A single lysine, projecting from a helix and ringed by acidic and polar side chains of the antibody, is the landmark of this binding site. It belongs to our target, a bacterial HigA family addiction module antidote protein. The binder is an antibody Fv. All structures and binding effects described here are computed, and none is measured in a laboratory.

Target sequence: MARTPIHPGEILADELEETGLSAKKLADMIDVPPNRLYQIIAGKRSMTADTALRLGQYFGMAADFWMNLQTAYELDLARQQNGKAIQRIPKRSETAEPRPAA

Starting Fv: VH: QVQLVQSGAEVKKPGASVKVSCKASGYTFTKSDIEWVRQAPRQGLEWMGEIDPYDADTQLNQKFKDRVTMTRDTSTSTVYMELSSLRSEDTAVYYCARLKAIRGFDYWGQGTLVTVSS VL: DIVMTQTPLSLSVTPGQPASISCRSSQSLVSSDGDTNLYWYLHKPGQPPQLLIYELSNRYSGVPDRFSGSGSGTDFTLKISRVEAEDVGVYYCMQDFEGPYTFGGGTKVEIK

Backbone model:
């Protein structure tokens, strides 16, 4: 059974739980609307570059951490939804045909 | 400094729609949600919903969900609230306000009176 | 939805005397970090509402120190230590703990 893709909001929720910080207070500290963070944590809204940069500054880590989580989530989700169709696409080397001998 | 300037008063018939604008200035438009709050005559304040101007994502009071649409135009730093299928009980002053995280609704527009009458 | 109940509905106060407004929420407004998601607004005649108190007890910029907020997770009080003529209007508590954001029914303060 395929596992549910891990949304970056799950990781953010874990960080907030460990620090005891509310999403509302974090939103204030990084100067974004609170609902943006609520929706990311709920898995309903994508982690964007702007949010990733702000979170990276606050938590003292590279913005790439958050963007990589978002990228992995999107790829994992797409594989689960369309993986069979995607796997049937021939590789470029497999579609290259030799010229026929006359 | 921070200003929210709303469009002028409107008179509408039942069944019509109204679109109220709220132009923001004096801060970075995409950093704060804009809230819509109304007050009918002799009534209290009622929150209608909010919009994130960054991507137009909204949170709407379920009471209005089927009749309200919120949009924005980042080039003019303006948000819009459209209420459709107007009824007489929709007669109210409609306010936009900026949500500043833990500080709440810190700046409000001047209000827009919408009168619904036949 | 979180219900916010204000009492009294109106107050008539002699200038210079204290006033106290009560607000109760149908559930706790306290966040995981201990902050309380409770706000007070004043709606003066002919003006838009204005923010007085944010997160239970913090006065917004420019609000006189005669205004103070206090409370628990569900029971909240706004106090005006000495009511002045400029304090006339309708006072509202509000919660933003969860959507939809909800206001109390309002408390009208008048000078007698």
């Amino acid at each position: 059974m395929a596992r549910t893709p891990i949304h970056p909001g799950e990781i953010l929720a874990d960080e907030l739980e460990e620090t005891g910080l509310s999403a509302k207070k974090l939103a204030d500290m990084i100067d974004v609307p609170p609902n943006r963070l609520y929706q990311i944590i709920a898995g309903k809204r994508s982690m964007t570059a702007d949010t990733a940069l702000r979170l990276g500054q606050y938590f003292g880590m590279a913005a790439d951490f958050w963007m990589n989580l978002q990228t992995a989530y999107e790829l994992d989700l797409a594989r689960q939804q369309n993986g069979k169709a995607i796997q049937r696409i021939p590789k470029r080397s497999e579609t290259a045909e030799p010229r026929p001998a006359a | 400094q921070v200003q929210l300037v709303q469009s002028g008063a409107e008179v509408k018939k039942p069944g019509a729609s109204v679109k109220v604008s709220c132009k923001a200035s004096g801060y970075t438009f995409t950093k704060s949600d804009i809230e819509w709050v109304r007050q009918a005559p002799r009534q209290g304040l009622e929150w209608m919903g909010e919009i994130d101007p960054y991507d137009a994502d909204t949170q709407l009071n379920q009471k209005f969900k089927d009749r309200v649409t919120m949009t924005r135009d980042t080039s003019t730093s303006t948000v819009y609230m459209e209420l459709s299928s107007l009824r007489s009980e929709d007669t109210a002053v409609y306010y936009c306000a900026r949500l500043k995280a833990i500080r709440g609704f810190d700046y409000w527009g001047q209000g827009t009176l919408v009168t619904v009458s036949s | 939805d979180i219900v916010m109940t204000q009492t009294p509905l109106s107050l008539s106060v002699t200038p210079g005397q204290p006033a106290s407004i009560s607000c109760r929420s149908s559930q706790s407004l306290v966040s995981s970090d201990g902050d309380t998601n409770l706000y007070w607004y004043l709606h003066k005649p002919g003006q838009p509402p204005q923010l007085l108190i944010y997160e239970l007890s913090n006065r917004y910029s420019g609000v006189p120190d005669r205004f103070s907020g206090s409370g628990s997770g569900t029971d909240f009080t706004l106090k005006i230590s000495r009511v002045e003529a400029e304090d006339v209007g309708v006072y509202y508590c509000m919660q933003d703990f969860e959507g939809p954001y909800t206001f109390g029914g309002g408390t009208k303060v008048e000078i007698k």

Binder residues are marked VH or VL and numbered sequentially along each chain, without an antibody numbering scheme. In the starting model, VL surrounds that lysine, target Lys24, and also reaches target Lys25. VH covers the target's acidic Asp28 and Asp31, its Pro33 and Pro34, and its basic Arg36 and Arg45. Each design is made from, and compared with, the best one so far, which we call the reference.

Q: What does VH Lys31Asn, in CDR-H1, do to the starting Fv?

A: The design is predicted to bind better and becomes the reference. The lysine forms a salt bridge with target Asp31 but lies near the positive target Arg54. Asparagine hydrogen-bonds to both and rests against the aspartate. A neutral side chain probably suits a spot between opposite charges.

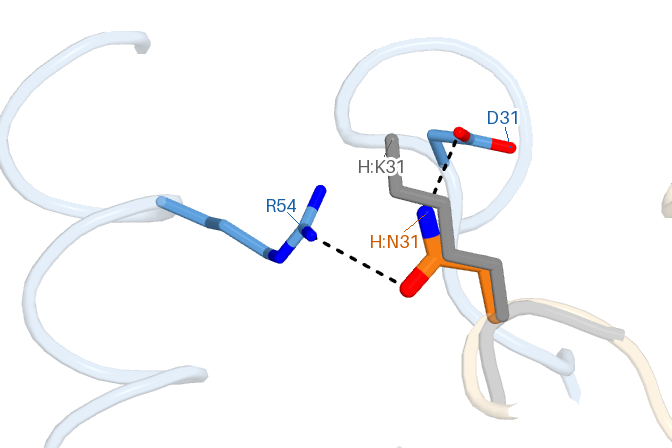
VH Lys31Asn beside target Asp31 and Arg54, with the old side chain in gray, the new one in orange and target residues in blue. In every panel, a dashed line is a polar contact in that particular model; the discussion ignores those that don't recur across predictions.

Q: How does VH Ala101Leu, in CDR-H3, fare?

A: Predicted affinity is far lower. Alanine sits against target Asp28, whereas with leucine the Fv has no reliably modelled position. The likely cause is too little room beside the target helix.

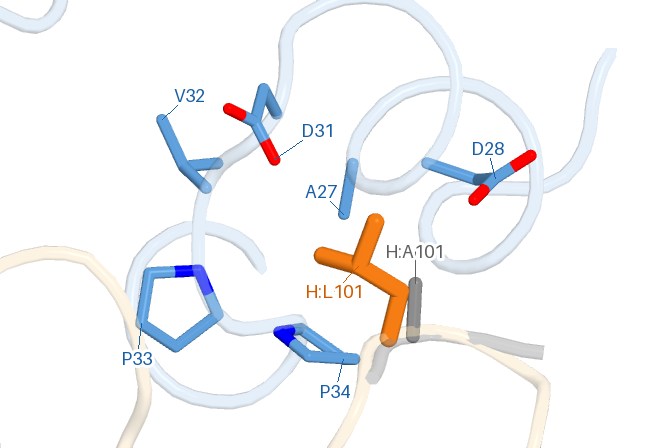
VH Ala101Leu with target Ala27, Asp28 and Asp31 through Pro34.

Q: What follows from VH Asp33Ser, in CDR-H1?

A: This is a better predicted binder, and the serine is carried forward. Both side chains lie against target Pro33, but VH Ala101 now also reaches target Pro34. A smaller, uncharged residue may let the loops settle closer to these nonpolar rings.

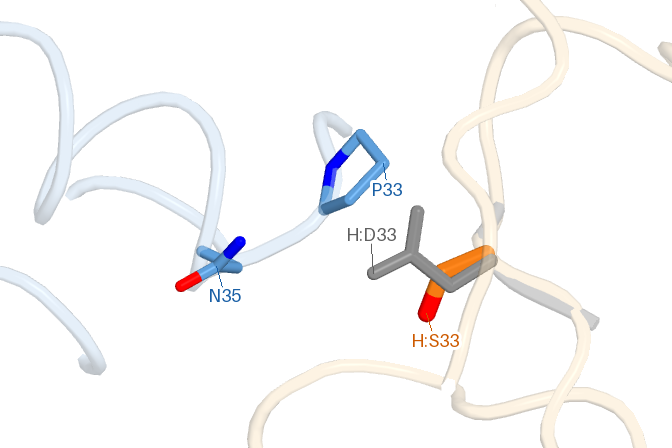
VH Asp33Ser near target Pro33 and Asn35.

Q: Does VH Lys100Met, in CDR-H3, make a difference?

A: Predicted affinity hardly moves, so the reference stays. Methionine gives up the salt bridge to target Asp31 and makes no lasting contact, while VH Ala101 gains one with target Ala27. The bridge appears dispensable.

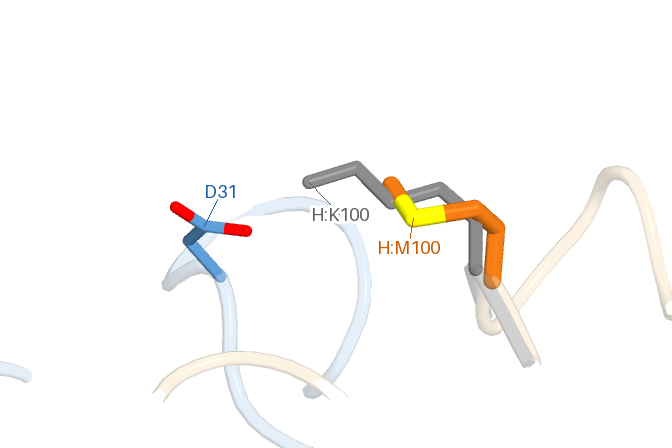
VH Lys100Met and target Asp31.

Q: What about VH Tyr54Glu, in CDR-H2?

A: It is predicted to be tolerated, without gain, and is not kept. Tyrosine lies against target Arg36, Thr48 and Asp50. Glutamate forms salt bridges with target Arg36 and Arg45 but approaches the negative Asp50. Elsewhere, VH Arg103 gains a bridge to target Asp28 and VH Asp57 loses its hold on target Arg45. Gains and losses plausibly cancel.

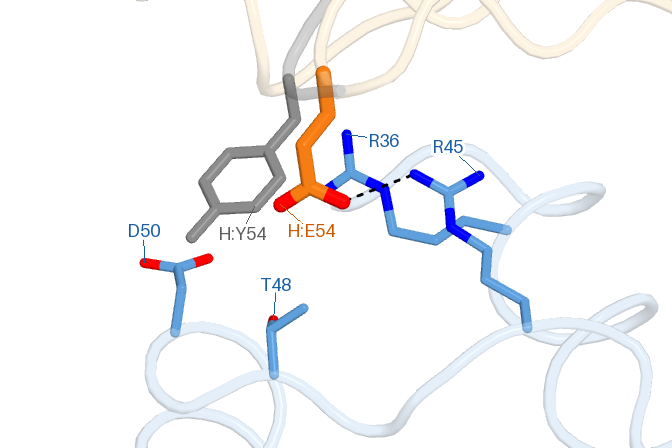
VH Tyr54Glu among target Arg36, Arg45, Thr48 and Asp50.

Q: What happens with VH Ser33Leu?

A: The design is expected to be a much weaker binder. Serine fits against target Pro33, but leucine yields no dependable model of the complex. Its bulk probably outweighs any benefit of a nonpolar group beside proline.

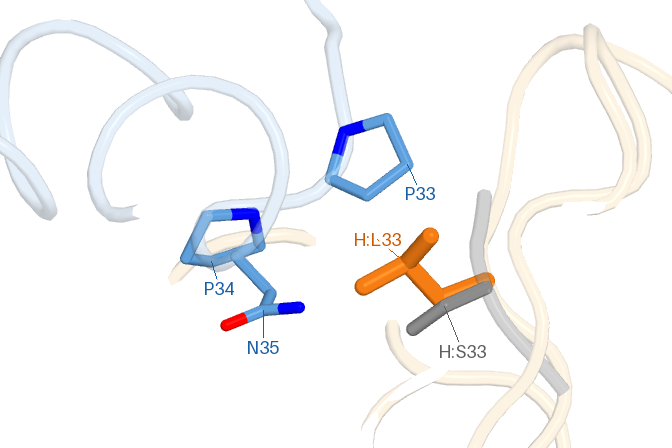
VH Ser33Leu laid onto the reference pose, with target Pro33, Pro34 and Asn35.

Q: What does a charge reversal in CDR-L1, VL Asp33Arg, bring?

A: Predicted binding is about the same, and aspartate stays. The aspartate hydrogen-bonds to target Ser22. Arginine instead lies along target Gly20, Leu21 and Ser22 and bonds to the Leu21 backbone. That may be offset by the loss of CDR-H3 contacts with target Pro34 and of the bridge from VL Asp35 to target Lys25.

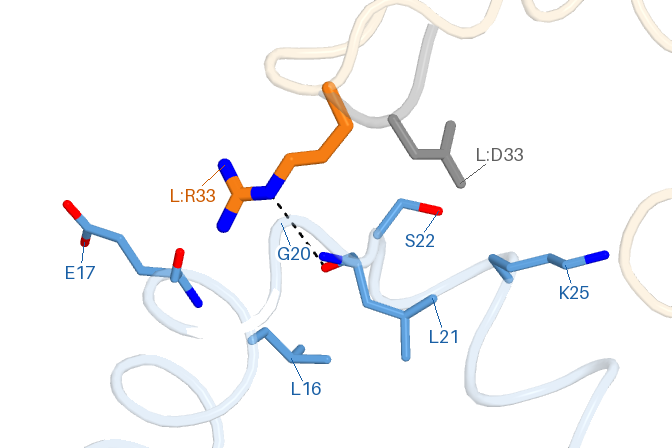
VL Asp33Arg with target Gly20, Leu21, Ser22 and Lys25.

Q: How does VH Ser33Arg compare with the reference?

A: It is a far poorer predicted binder. Where serine touches target Pro33, arginine leaves the binding arrangement uncertain. As with leucine, size is the likely problem, and the nearby target arginines may add repulsion.

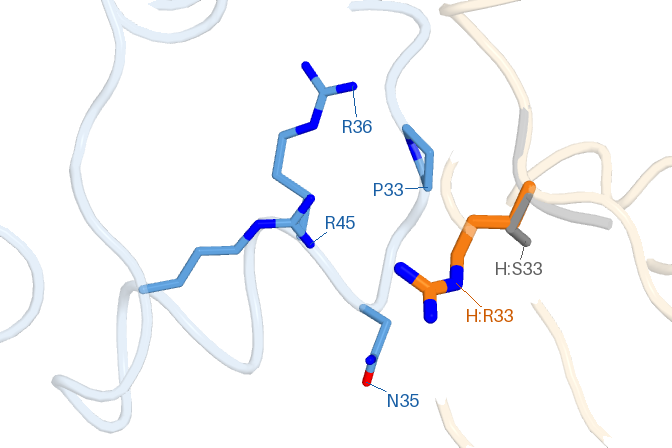
VH Ser33Arg with target Pro33, Asn35, Arg36 and Arg45.

Q: What is the effect of VL Asn37Asp, in CDR-L1?

A: Predicted affinity is essentially unchanged, so asparagine remains. A hydrogen bond to target Lys24 becomes a salt bridge. VL Glu55 and VL Asp96 already pair with that lysine, so more negative charge may have little to add.

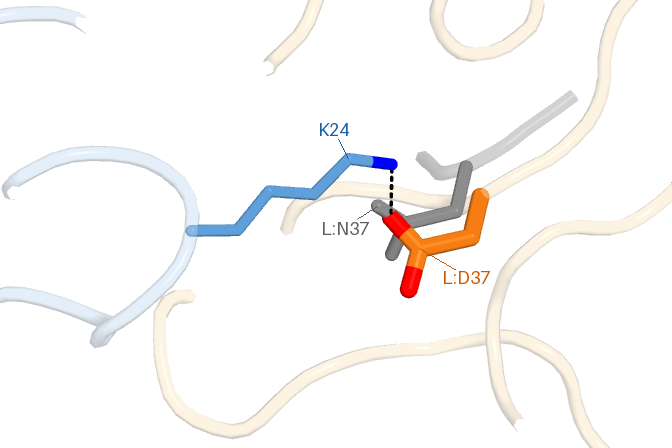
VL Asn37Asp beside target Lys24.

Q: Where does VH Asp52Tyr, in CDR-H2, lead?

A: The design is predicted to bind worse. Aspartate forms salt bridges with target Arg36 and Arg45. Tyrosine instead touches target Pro33 and hydrogen-bonds to the backbone of target Asp31. The Fv shifts, and VH Asn31 loses its contacts with target Asp31. VH Asp55 and VH Asp57 pick up target Arg36, apparently without making good the loss.

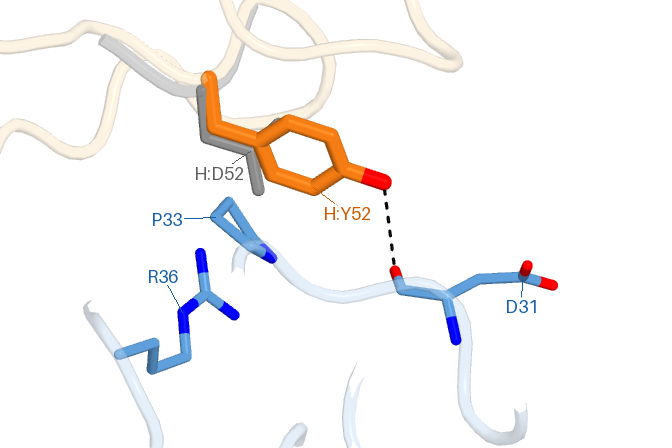
VH Asp52Tyr with target Asp31, Pro33 and Arg36, the old binder laid onto the new pose.

Q: And VH Asp52Arg, at the same position?

A: This mutation is predicted to be severely damaging, and no trustworthy pose emerges. It replaces the acid that pairs with target Arg36 and Arg45 with a long, positive side chain, which they would presumably repel.

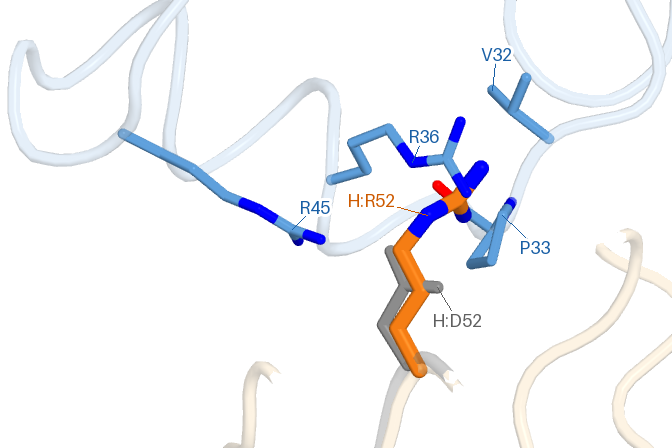
VH Asp52Arg laid onto the reference pose, with target Val32, Pro33, Arg36 and Arg45.

Q: What comes of VH Ile102Thr, in CDR-H3?

A: It is predicted to bind about as well as the reference and is not adopted. Threonine keeps isoleucine's contacts with target Lys24 and Asp28, adds Lys25 and hydrogen-bonds to Asp28, while VH Ala101 loses touch with target Pro34. Either branched side chain seems to suit this charged helix.

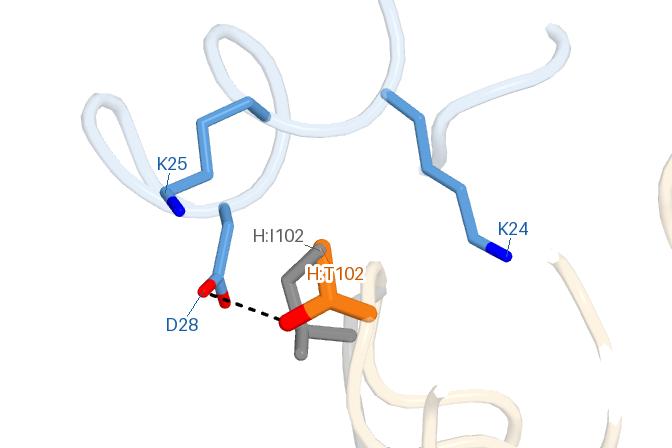
VH Ile102Thr against target Lys24, Lys25 and Asp28.

Q: How does the Fv respond to VH Asp57Val, in CDR-H2?

A: Predicted affinity is higher, and this design becomes the reference. Valine gives up the salt bridge to target Arg45 but still lies against that side chain, and VH Asp52 gains contact with target Pro33. With VH Asp52 and VH Asp55 already pairing with the arginine, a nonpolar neighbour that sheds water more easily may serve better than another acid.

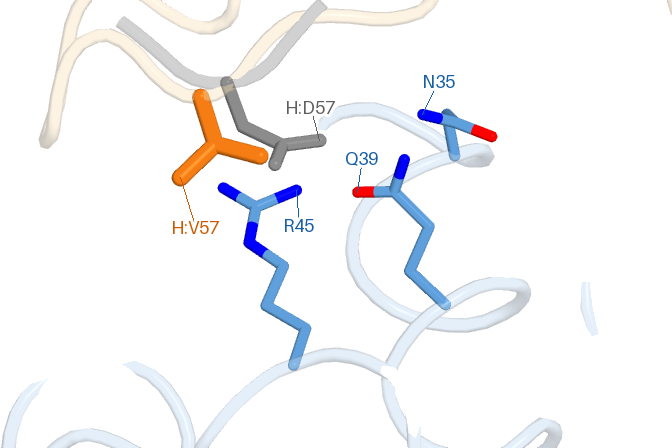
VH Asp57Val near target Asn35, Gln39 and Arg45.

Q: Does VH Asp52Glu change anything?

A: Yes, the design is expected to be a weaker binder. Glutamate retains the bridges to target Arg36 and Arg45, yet VH Tyr54 loses contact with target Arg36 and Thr48, and VH Leu99 with target Pro34. The extra methylene probably disturbs the surrounding fit, so length appears to matter alongside charge.

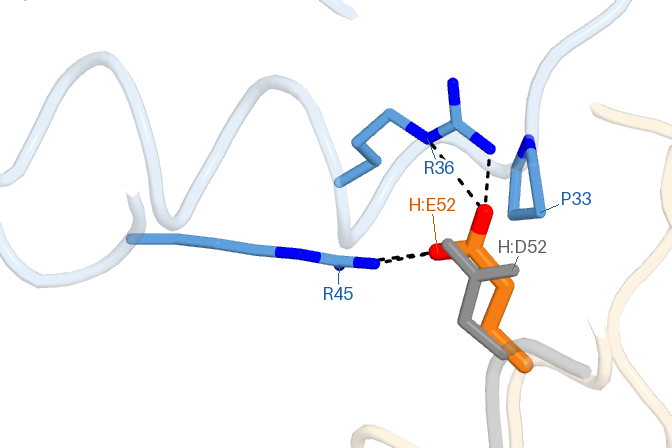
VH Asp52Glu with target Pro33, Arg36 and Arg45.

Q: What should we expect from VH Asn31Thr?

A: Predicted binding stays level, and asparagine is retained. Threonine still touches target Asp31 but lacks the hydrogen bonds to it and to target Arg54. This suggests that the earlier gain here owes more to removing lysine than to forming those bonds.

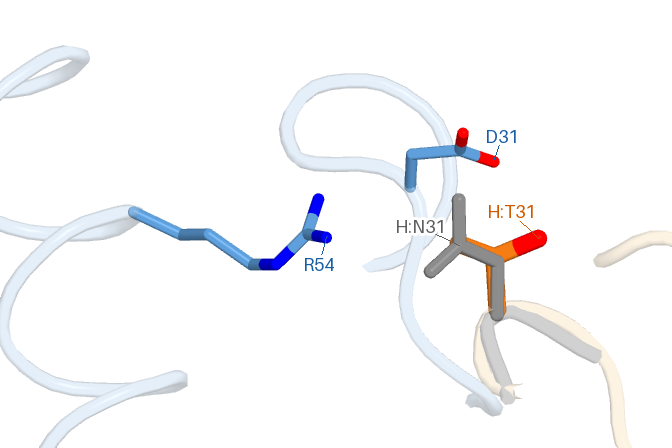
VH Asn31Thr beside target Asp31 and Arg54.

Q: And next door in CDR-H1, VH Ser32Val?

A: The mutation is predicted to be tolerated but no improvement, so the reference stands. Serine and valine both only graze target Pro33, which may be why the choice matters little.

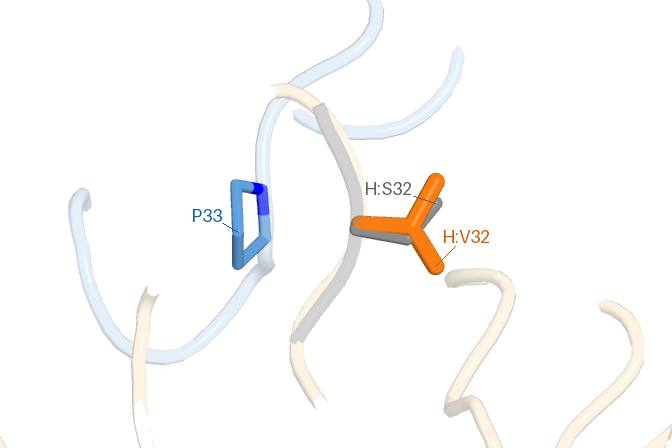
VH Ser32Val and target Pro33.

Q: What does VH Ala101Arg do in CDR-H3?

A: The design is predicted to bind far worse. Alanine touches target Asp28 and Pro34. Arginine keeps the first contact, loses the second and forms a salt bridge with target Asp31, while VL Asp33 loses a bridge to target Lys25. These changes hardly explain so large a drop, though crowding would fit both this result and the one for leucine.

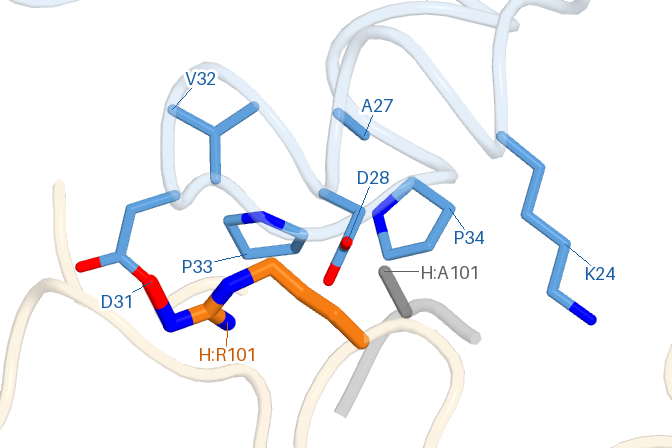
VH Ala101Arg with target Lys24, Ala27, Asp28 and Asp31 through Pro34.

Q: How does VL Asp96Glu, in CDR-L3, turn out?

A: Predicted affinity is much the same, and aspartate stays. Either acid forms the salt bridge to target Lys24, although with glutamate VH Leu99 loses contact with target Pro34. The flexible lysine may accommodate the longer partner.

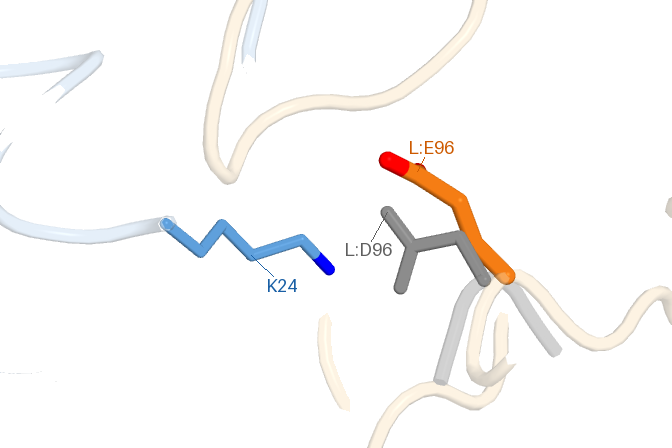
VL Asp96Glu beside target Lys24.

The best design of the series is VH Lys31Asn + Asp33Ser + Asp57Val, with VL unchanged. It is predicted to bind far better than the starting Fv, and its interface is modelled with confidence.

Its sequence is: VH: QVQLVQSGAEVKKPGASVKVSCKASGYTFTNSSIEWVRQAPRQGLEWMGEIDPYDAVTQLNQKFKDRVTMTRDTSTSTVYMELSSLRSEDTAVYYCARLKAIRGFDYWGQGTLVTVSS VL: DIVMTQTPLSLSVTPGQPASISCRSSQSLVSSDGDTNLYWYLHKPGQPPQLLIYELSNRYSGVPDRFSGSGSGTDFTLKISRVEAEDVGVYYCMQDFEGPYTFGGGTKVEIK

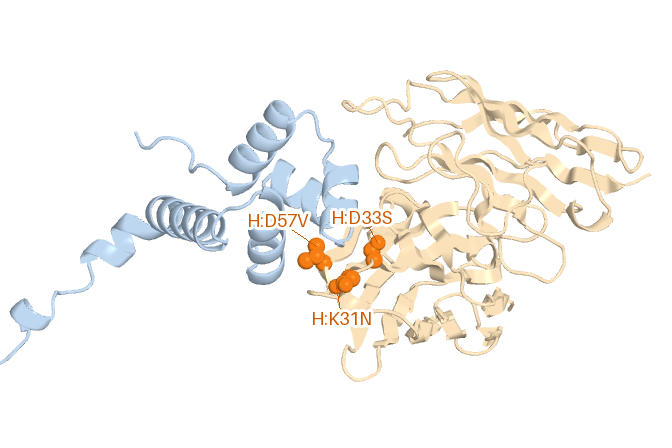
The whole final complex, with the target in pale blue, the binder in pale orange and the side chains of VH Lys31Asn + Asp33Ser + Asp57Val as orange spheres.

What, then, does this target want from a binder? The predictions favor acidic partners for its basic patches. Target Lys24 is held by VL Glu55 and VL Asp96, with hydrogen bonds from VL Asn37 and VL Tyr39, while target Lys25 pairs with VL Asp33 and VL Asp35. Target Arg36 and Arg45 call for aspartate at VH 52, supported by VH Tyr54 and VH Asp55. More acid around these patches brings no predicted gain, and at VH 57 valine is preferred to aspartate.

Between the patches, the predictions favor small side chains: serine at VH 33 against target Pro33, and alanine at VH 101 against target Asp28 and Pro34. At VH 31, near target Asp31 and Arg54, they favor a neutral polar residue such as asparagine or threonine. VH 32, 54, 100 and 102 and VL 33, 37 and 96 each tolerate the one alternative tried. The choices to avoid, by these predictions, are lysine at VH 31, a longer, aromatic or positive side chain at VH 52, and bulk at VH 33 or VH 101.